# Side-chain substitutions in a minibinder against an ATP/GTP-binding protein

The site on this ATP/GTP-binding protein posed a problem of mixed chemistry. Its helices and adjoining loops presented nonpolar side chains among charged and polar ones, so a binder had to cover greasy surface without stranding polar groups away from water or a partner. All binding outcomes described here came from a model, and none was measured.

Target sequence: MMSIPSPHQLGATLYMPATRQDIAEIVLQNKIVGLRSLVICLEDAVSERDIPAAIDNLGGVLQILAEAGVRHAGKQVSDTKRHHPLLFIRPRNEMMAKQLITNVNLNAIDGLVLPKFTCASLPGWWEIIRSTHLCMMPTLETKEVFDVQKMNQLADILKAHPCEARIIALRIGGNDLMNVMSLRRPRDFTLYDGPMGYVIKMLVAVFAARGFALTAPVCEHIDDLKLLEKELTLDITHGLVGKTAIHPRQIACIHQALMVSAPDYADALSILNAKQAVFKSQGVMCEPATHQRWAMNILERAAHYGIVPEAA

Starting binder, 67 residues: MTELEEIVTVIARMIRVLKDKRDRGEITPGQRKMLADLIELRRKYKPVVIALGVKNPEIHAQVNEPD

Here is the predicted structure of the unmutated complex.
């Protein structure tokens, strides 16, 4: 039985460093409008020198959240209205994650974002996570990502492993992958205009075909919302369920793009209606048995993000 | 989990999401209609669950959730 949040709840996943002084305020006071999920990062956003201060700050934040009654979105939380975002920690490594679980109350935290995830790192991460409530968001960002056979192997291992029930989504680490190729995104390009277009397509073919949800890499040009909108169209048509955000101004744009068109909603509802009854659309492009997973995803997006009103 | 059970589970989950939005005053008119659509869809799936002899008691609980 799945006890973790739906991947469609993620939306824009806002990253911030664990050194930030207003994290508890952001969570408790709806300071960032529309925020659905948040990552408190102890990895690349925090220098090694600042790690002790970042851990101290995180401990203080989690104490404040616990005193305010903030709990992870576990199976039993659904009876009360939850007014705060999904909360993740991105630990620097496995040792830091073990330290956090041992020394800090993580009841408010929904999951961990696992940096630089590989087949080799799975056993260590699972040993840390298996006895907790935490879901996991493994990040695909190592050089192994470029080897499709290694990705097929990873997908098969995850599919057969108990950790599958804990994976809310796989994160695509675009900046790290671009760095592996010695590339940096030009100002006016989507990632699909370069080699990451191949990488994203390959990861969708490998992982989404096996039922895993994937989230889209960040668009790091925060001042160019038109570029973000263009990239989001491609993210959504590739089946990505959410997107990393690095600035609050990106959130509304990401969530608006995740809204469902009225025709897609109508098609999704029709597909699921036909499954329990006579096929009304026999001989049409959308067969109920063929498209039911698409239809279920459309309904989940519509419920979380809304349906675009038809133009007047 | 069978395809039927997956569909029923998703419908039940989305009804809960939309009811929570309604209770918080955050449901849009389109989503309010969607809630009604999903309750009707769930009602249509209930006799299918029974007729096909679904054994999973959680699926039966889902199709019997209040409107």
């Amino acid at each position: 039985m799945m006890s973790i949040p739906s991947p469609h709840q993620l939306g824009a996943t806002l990253y911030m460093p664990a050194t930030r002084q207003d994290i508890a305020e952001i969570v408790l006071q709806n300071k960032i409008v529309g925020l659905r999920s948040l990552v408190i990062c102890l990895e690349d956003a925090v220098s090694e020198r600042d790690i002790p201060a970042a851990i101290d700050n995180l401990g203080g934040v989690l104490q404040i959240l616990a005193e305010a009654g903030v709990r992870h979105a576990g199976k039993q939380v659904s009876d009360t209205k939850r007014h705060h975002p999904l909360l993740f920690i991105r630990p620097r490594n496995e040792m830091m994650a073990k330290q956090l679980i041992t020394n800090v109350n993580l009841n408010a935290i929904d999951g961990l974002v696992l940096p630089k995830f590989t087949c080799a790192s799975l056993p260590g991460w699972w040993e840390i996570i298996r006895s907790t409530h935490l879901c996991m968001m493994p990040t695909l960002e190592t050089k192994e990502v470029f080897d499709v056979q290694k990705m097929n192997q990873l997908a098969d291992i995850l599919k057969a492993h108990p950790c599958e029930a804990r994976i809310i989504a796989l994160r695509i680490g675009g900046n790290d992958l671009m760095n592996v190729m010695s590339l940096r995104r030009p100002r006016d390009f989507t990632l699909y205009d370069g080699p990451m277009g191949y990488v994203i397509k390959m990861l969708v073919a490998v992982f989404a075909a096996r039922g895993f949800a994937l989230t889209a890499p960040v668009c790091e040009h925060i001042d160019d919302l038109k570029l973000l909108e263009k990239e989001l169209t491609l993210d959504i048509t590739h089946g990505l369920v959410g997107k990393t955000a690095i600035h609050p101004r990106q959130i509304a744009c990401i969530h608006q793009a995740l809204m469902v068109s009225a025709p897609d909603y109508a098609d999704a509802l029709s597909i699921l209606n036909a499954k329990q009854a006579v096929f009304k659309s026999q001989g049409v492009m959308c067969e109920p048995a063929t498209h039911q997973r698409w239809a279920m995803n459309i309904l989940e997006r519509a419920a979380h993000y809304g349906i675009v009103p038809e133009a007047a | 989990m069978t395809e039927l059970e997956e569909i029923v589970t998703v419908i039940a989950r989305m009804i809960r999401v939309l009811k929570d939005k309604r209770d918080r005053g955050e449901i849009t008119p389109g989503q309010r209609k969607m809630l009604a659509d999903l309750i009707e869809l769930r009602r249509k799936y209930k006799p299918v669950v029974i007729a096909l002899g679904v054994k999973n008691p959680e699926i039966h609980a889902q199709v019997n959730e209040p409107d």

The binder met the target mainly through its first two helices. Each variant was compared with the parent sequence, meaning the best design up to that point. All substitutions were in the binder.

## Variant 1: p.Ile7Thr + p.Asp23Pro

In helix 1, Ile7 lay against target Leu272, Gln292 and Met296, while Asp23 had no stable partner on the target. Changing them to threonine and proline was predicted to be neutral, and the parent sequence was kept. Thr7 hydrogen-bonded to target Gln292, perhaps offsetting the lost packing, and Pro23 remained unengaged.

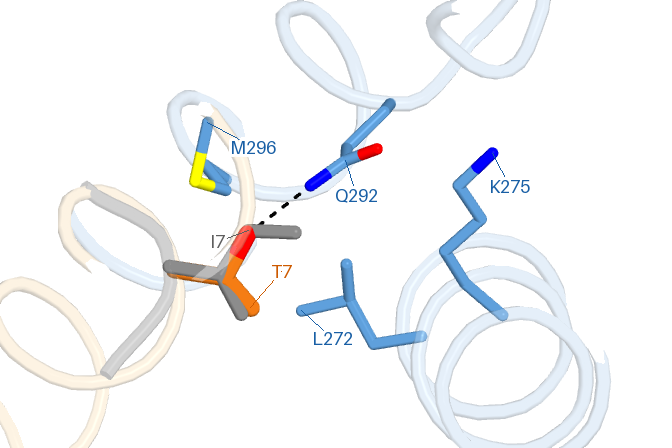
Close-up of p.Ile7Thr, with the old side chain gray, the new one orange, and target Leu272, Lys275, Gln292 and Met296 blue. Throughout, dashed lines are the polar contacts of just the one model drawn; only those that persist from model to model count as bonds in the text.

## Variant 2: p.Leu18Tyr + p.Met34Lys

Tyrosine replaced Leu18, which touched target Ala303 from helix 1. Lysine replaced Met34, which reached from helix 2 among target Tyr265, Leu299, Ala302, Ala303 and Ile307. The pair was computed to be strongly unfavorable and was dropped. Tyr18 only grazed the target, Lys34 retained just Tyr265 and Ile307, and binder Lys21 lost its hydrogen bond to the target His304 backbone. Charge in a nonpolar hollow or an oversized ring could have been responsible.

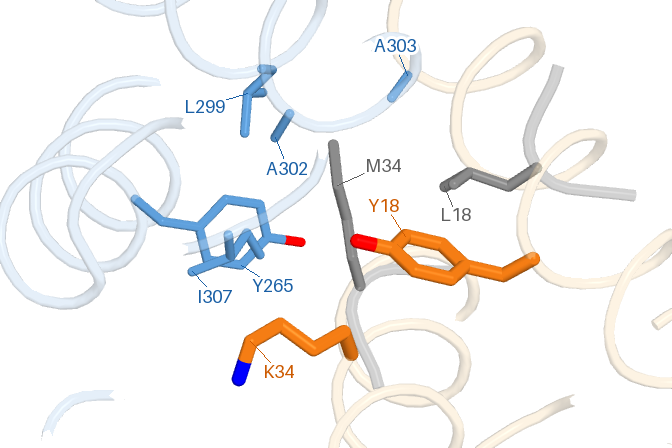
The p.Met34Lys + p.Leu18Tyr substitutions beside target Tyr265, Leu299, Ala302, Ala303 and Ile307.

## Variant 3: p.Glu6Asp + p.Leu18Phe

Glu6 in helix 1, salt-bridged to target Arg293, was shortened to aspartate, and Leu18, on target Ala303, became phenylalanine. This was predicted to impair binding severely and was not kept. Asp6 lost the bridge. Phe18 still met Ala303, but binder Val17 left target Ala303 and His304. The acid was probably too short, and the ring may have pushed its neighbor away.

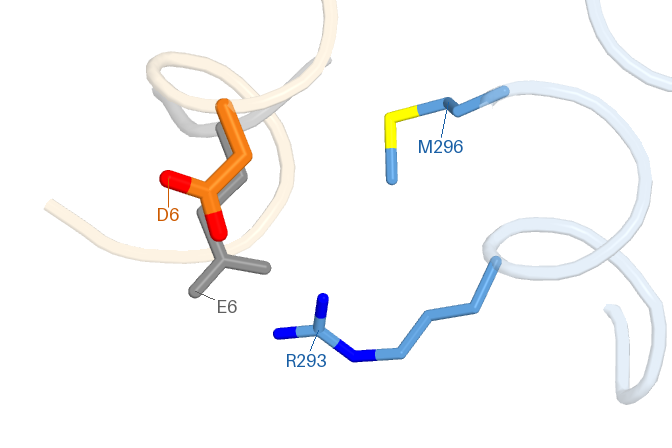
The p.Glu6Asp substitution with target Arg293 and Met296.

## Variant 4: p.Asp23Leu + p.Gln31Asn

The unengaged Asp23 became leucine. Asparagine replaced Gln31 of helix 2, which hydrogen-bonded to the target backbone at Ala302 and Ala303 and rested on Gly306. The variant was predicted to be deleterious and was set aside. Leu23 merely brushed target Asp79 and Lys81, and Asn31 held no lasting contact, suggesting that an amide one methylene shorter could not span the gap.

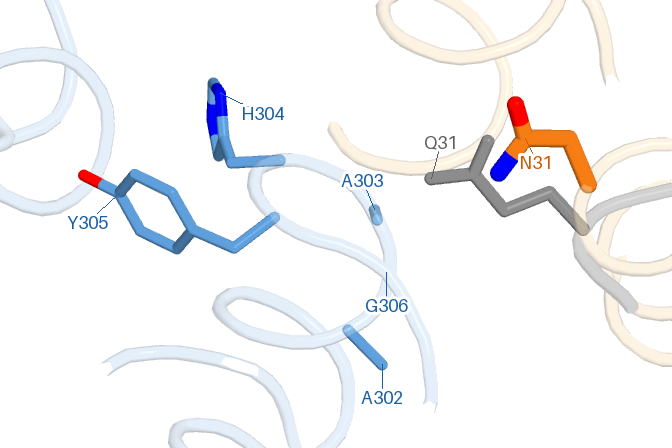
The p.Gln31Asn substitution against target residues Ala302 through Gly306.

## Variant 5: p.Glu3Arg + p.Ile7Leu

Arginine replaced Glu3 of helix 1, which formed a salt bridge with target Lys275 and a hydrogen bond with Gln292. Leucine replaced Ile7 against target Leu272, Gln292 and Met296. The computed effect was neutral, leaving the parent sequence in place. Leu7 kept the same partners, as suited a similar hydrophobe. Arg3 lost the bridge but bonded to Gln292 through its backbone, possibly in compensation.

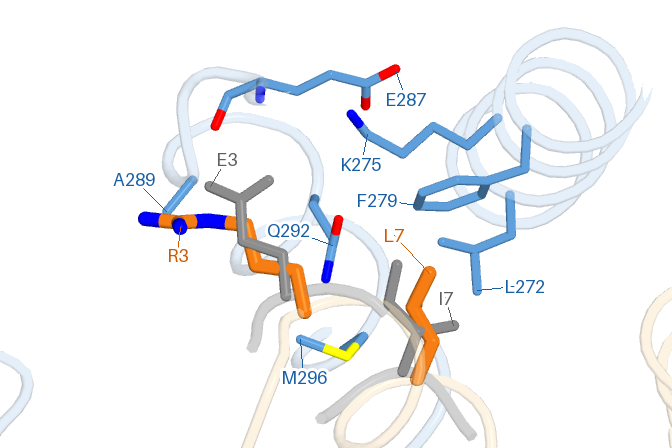
The p.Ile7Leu + p.Glu3Arg substitutions near target Leu272, Lys275, Gln292 and Met296.

## Variant 6: p.Thr2Val + p.Arg32Leu

Thr2 in the N-terminal loop became valine, and Arg32 in helix 2 became leucine. Neither original residue touched the target consistently. The pair was predicted to improve binding and entered the parent sequence. The new side chains also lacked stable contacts, although binder Asp23 gained a salt bridge with target Lys81. Direct contacts did not explain the gain, and neither substitution could be credited alone.

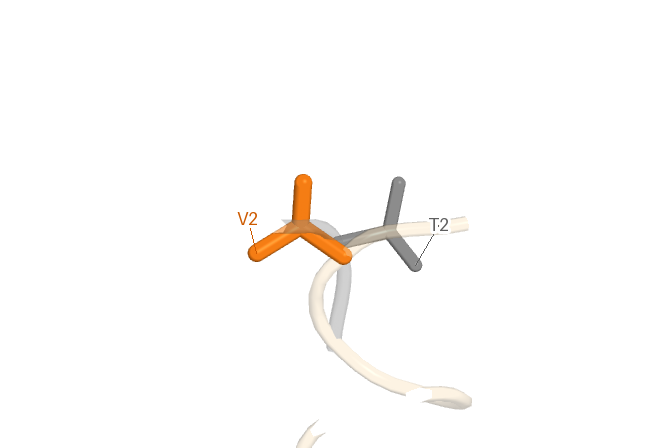
The p.Thr2Val substitution, with no target residue near enough to draw.

## Variant 7: p.Leu52Ser

Serine replaced Leu52 of helix 2, which leaned on target Phe279 and Gly283. The change was computed to be unfavorable, so leucine stayed. Ser52 found no partner, binder Leu4 left Phe279, and binder Glu3 lost its polar links to target Lys275 and Gln292. A small polar side chain probably could not support the nonpolar cluster around the target's ring.

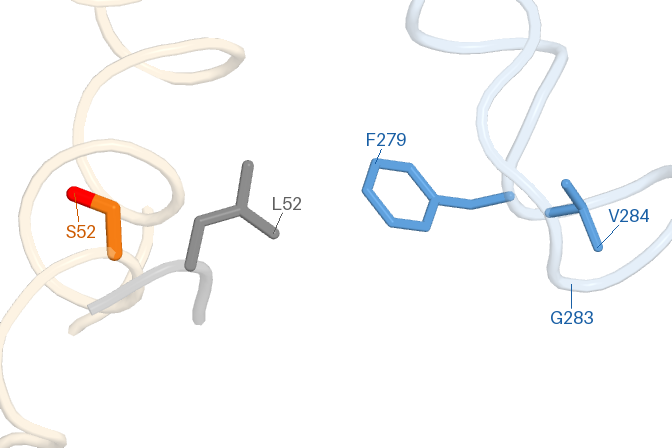
The p.Leu52Ser substitution beside target Phe279, Gly283 and Val284.

## Variant 8: p.Leu18Arg + p.Asp23Asn

Leu18, on target Ala303, became arginine, and Asp23, now paired with target Lys81, became asparagine. The combination was predicted to be highly deleterious and was discarded. The binder could not be placed reliably, so there were no contacts to interpret. A bulky cation facing alanine and removal of the acid were both plausible causes.

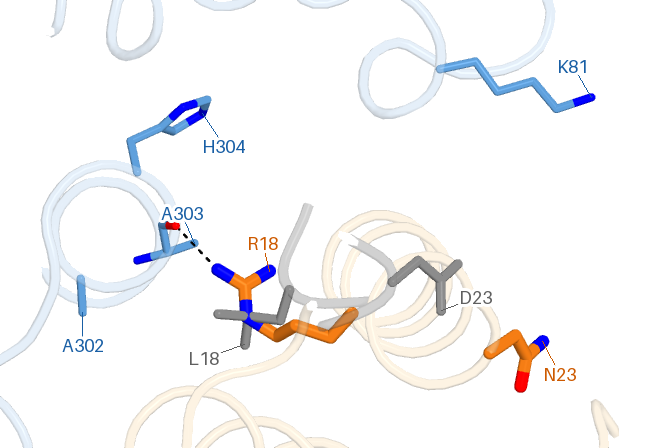
The p.Leu18Arg + p.Asp23Asn substitutions with target Lys81, Ala302, Ala303 and His304.

## Variant 9: p.Val10Phe

Val10 in helix 1, which touched target Met296 and Glu300, was replaced with phenylalanine. This was computed to be favorable and was carried forward. Phe10 kept those partners and reached target Leu272 and Leu299, apparently filling nonpolar space that valine had left open. Binder Leu4 also gained packing and a backbone hydrogen bond with target Met285, while binder Ile7 and Met14 gave up some packing.

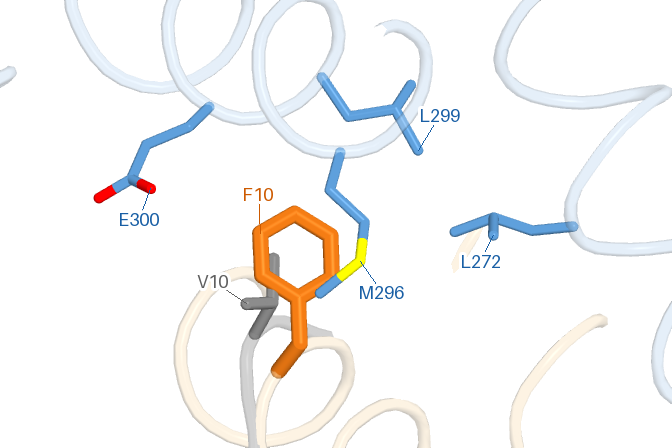
The p.Val10Phe substitution among target Leu272, Met296, Leu299 and Glu300.

## Variant 10: p.Phe10Tyr

Tyrosine added a hydroxyl to the Phe10 ring, which sat among target Leu272, Met296, Leu299 and Glu300. It was predicted to impair binding greatly, and phenylalanine was retained. Tyr10 no longer touched either leucine, and binder Leu4 separated from target Met285. The hydroxyl was likely costly to bury without a hydrogen-bond partner.

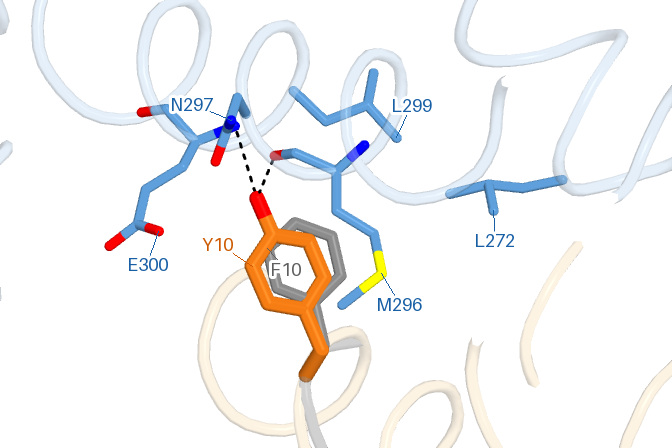
The p.Phe10Tyr substitution among target Leu272, Met296, Leu299 and Glu300.

## Variant 11: p.Leu18Phe + p.Lys44Glu

Phenylalanine replaced Leu18 at target Ala303. Glutamate replaced Lys44 of helix 2, which hydrogen-bonded to target Asn273 and lay along Gln276. The variant was predicted to be deleterious and was not adopted. Phe18 kept Ala303, and Glu44 kept the Asn273 bond but lost Gln276. The binder shifted, and its Leu4 left target Phe279. Either ring bulk or charge reversal might have caused the movement.

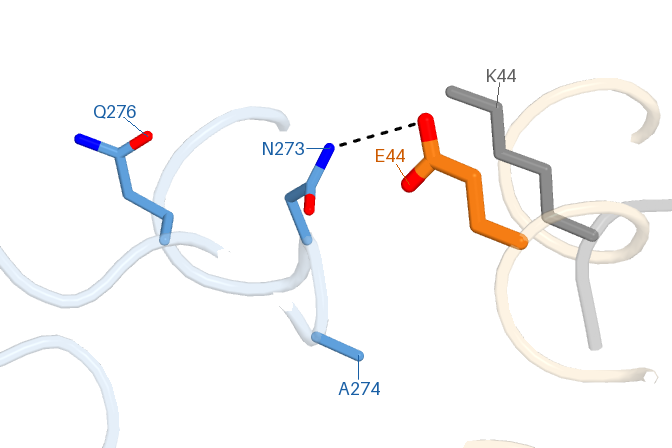
The p.Lys44Glu substitution beside target Asn273, Ala274 and Gln276.

## Variant 12: p.Val17Leu + p.Leu18Phe

In helix 1, Val17 covered target Ala303 and His304, and Leu18 shared Ala303. Enlarging them to leucine and phenylalanine was computed to be very unfavorable, so the parent sequence stood. Phe18 stayed on Ala303, but Leu17 only skimmed valine's former partners and the binder moved. This close approach between helices seemed to leave little room for extra bulk.

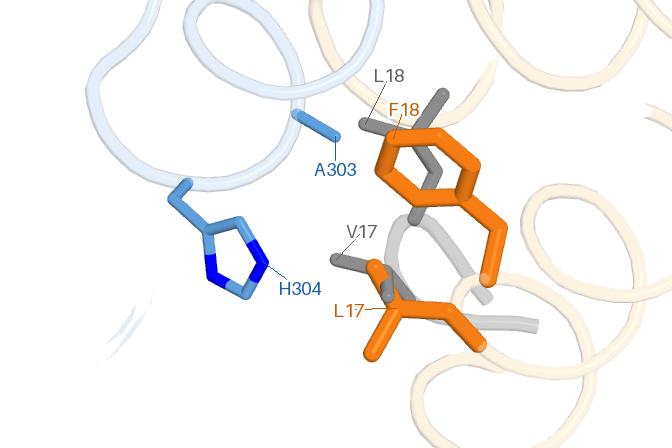
The p.Val17Leu + p.Leu18Phe substitutions opposite target Ala303 and His304.

## Variant 13: p.Met34Trp + p.Val54Leu

Tryptophan replaced Met34 amid target Tyr265, Leu299, Ala302, Ala303 and Ile307, and leucine replaced Val54, a loop residue touching target Met285. Together they were predicted to impair binding sharply and were rejected. Trp34 lost Ile307, Leu54 disengaged, and binder Val17 and Lys21 lost contacts at target Ala303 and His304. The rigid indole may have fitted less well than flexible methionine, though the loop change could also have contributed.

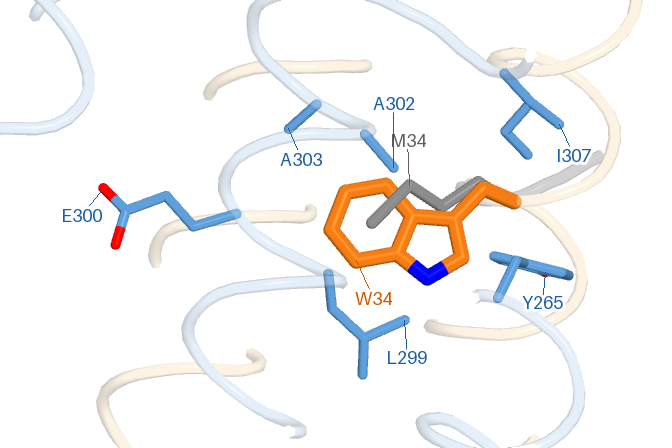
The p.Met34Trp substitution with target Tyr265, Leu299, Ala302, Ala303 and Ile307.

## Variant 14: p.Phe10Asn + p.Leu52Trp

Phe10, spanning target Leu272, Met296, Leu299 and Glu300, became asparagine. Leu52, by now against target Phe279, Gly283 and Met285, became tryptophan. The result was predicted to be strongly deleterious, and neither was kept. Asn10 touched only Met296. Trp52 lay on Phe279 and hydrogen-bonded to its backbone but left Gly283 and Met285. Lost packing at either position may have outweighed the new bond.

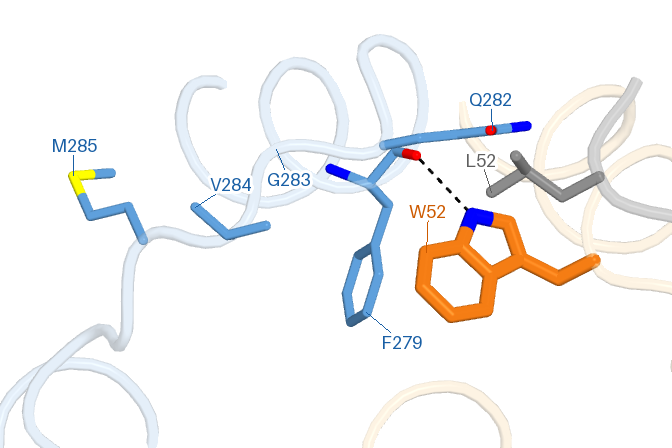
The p.Leu52Trp substitution near target Phe279, Gly283, Val284 and Met285.

## Variant 15: p.Val2Thr + p.Val54Asp

The loop residues Val2 and Val54 both contacted target Met285 in the parent sequence. Replacing them with threonine and aspartate was computed to be unfavorable, and the valines were retained. Neither new residue engaged the target, and binder Leu52 also lost Met285. Polar groups were presumably a poor match for that methionine, but their separate effects were unresolved.

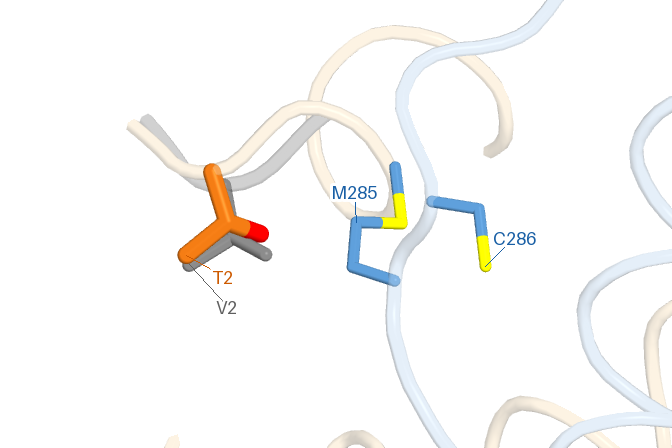
The p.Val2Thr substitution beside target Met285 and Cys286.

## Variant 16: p.Glu3Arg

Arginine was now tried alone in place of Glu3, which bridged to target Lys275, hydrogen-bonded to Gln292 and the Glu287 backbone, and lay against Phe279, Cys286 and Gln292. The substitution was predicted to be neutral and was not carried forward. Arg3 had no persistent partner, binder Leu4 lost its backbone bond to target Met285, and binder Phe10 lost target Leu272. The contacts did not explain why these losses were tolerated.

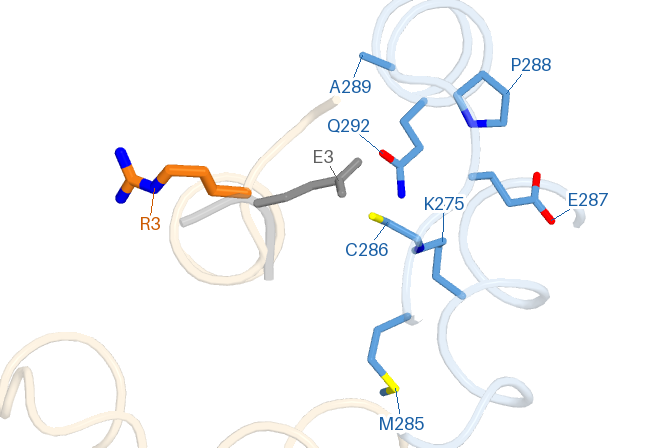
The p.Glu3Arg substitution with target Lys275, Met285, Cys286, Glu287 and Gln292.

## The final design

The best design was variant 9, carrying p.Thr2Val + p.Val10Phe + p.Arg32Leu. These substitutions were predicted to improve binding over the start, and the interface was modelled with confidence.

Final sequence: MVELEEIVTFIARMIRVLKDKRDRGEITPGQLKMLADLIELRRKYKPVVIALGVKNPEIHAQVNEPD

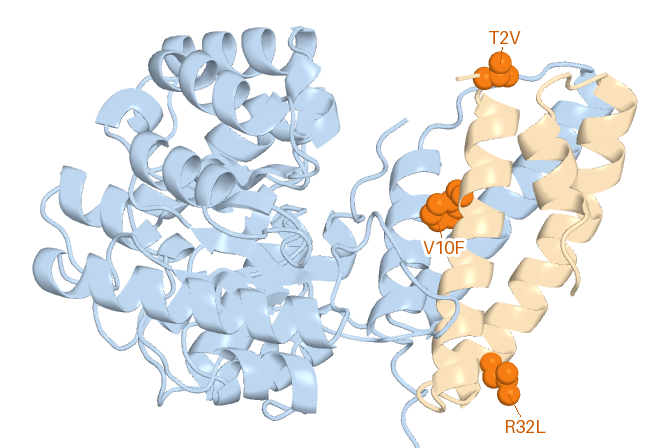
The whole final complex, with the target pale blue, the binder pale orange, and side chains that differ from the start as orange spheres.

## What the predictions favored

The clearest preference was for a large, wholly nonpolar side chain at binder position 10, near target Met296 and Leu299. Phenylalanine surpassed both valine and tyrosine in single substitutions. Leucine likewise surpassed serine at position 52, against target Phe279. Paired substitutions suggested valines at positions 2 and 54 around target Met285.

Around target Ala303, the predictions favored moderate aliphatic side chains at binder Val17 and Leu18, flexible Met34, and Gln31 with enough reach for the target backbone. Every variant that altered Leu18 was computed to be unfavorable, although none of these positions was tested alone. The same caution applied to keeping binder Glu6 opposite target Arg293 and binder Lys44 beside target Asn273. Positions 3 and 7 tolerated the replacements tried, so a well-connected residue was not necessarily an essential one.

Overall, the predictions favored closely fitted hydrophobes bordered by long polar side chains. They argued against polar groups on the nonpolar patches, shortened polar side chains at the rim, and added bulk or charge facing target Ala303.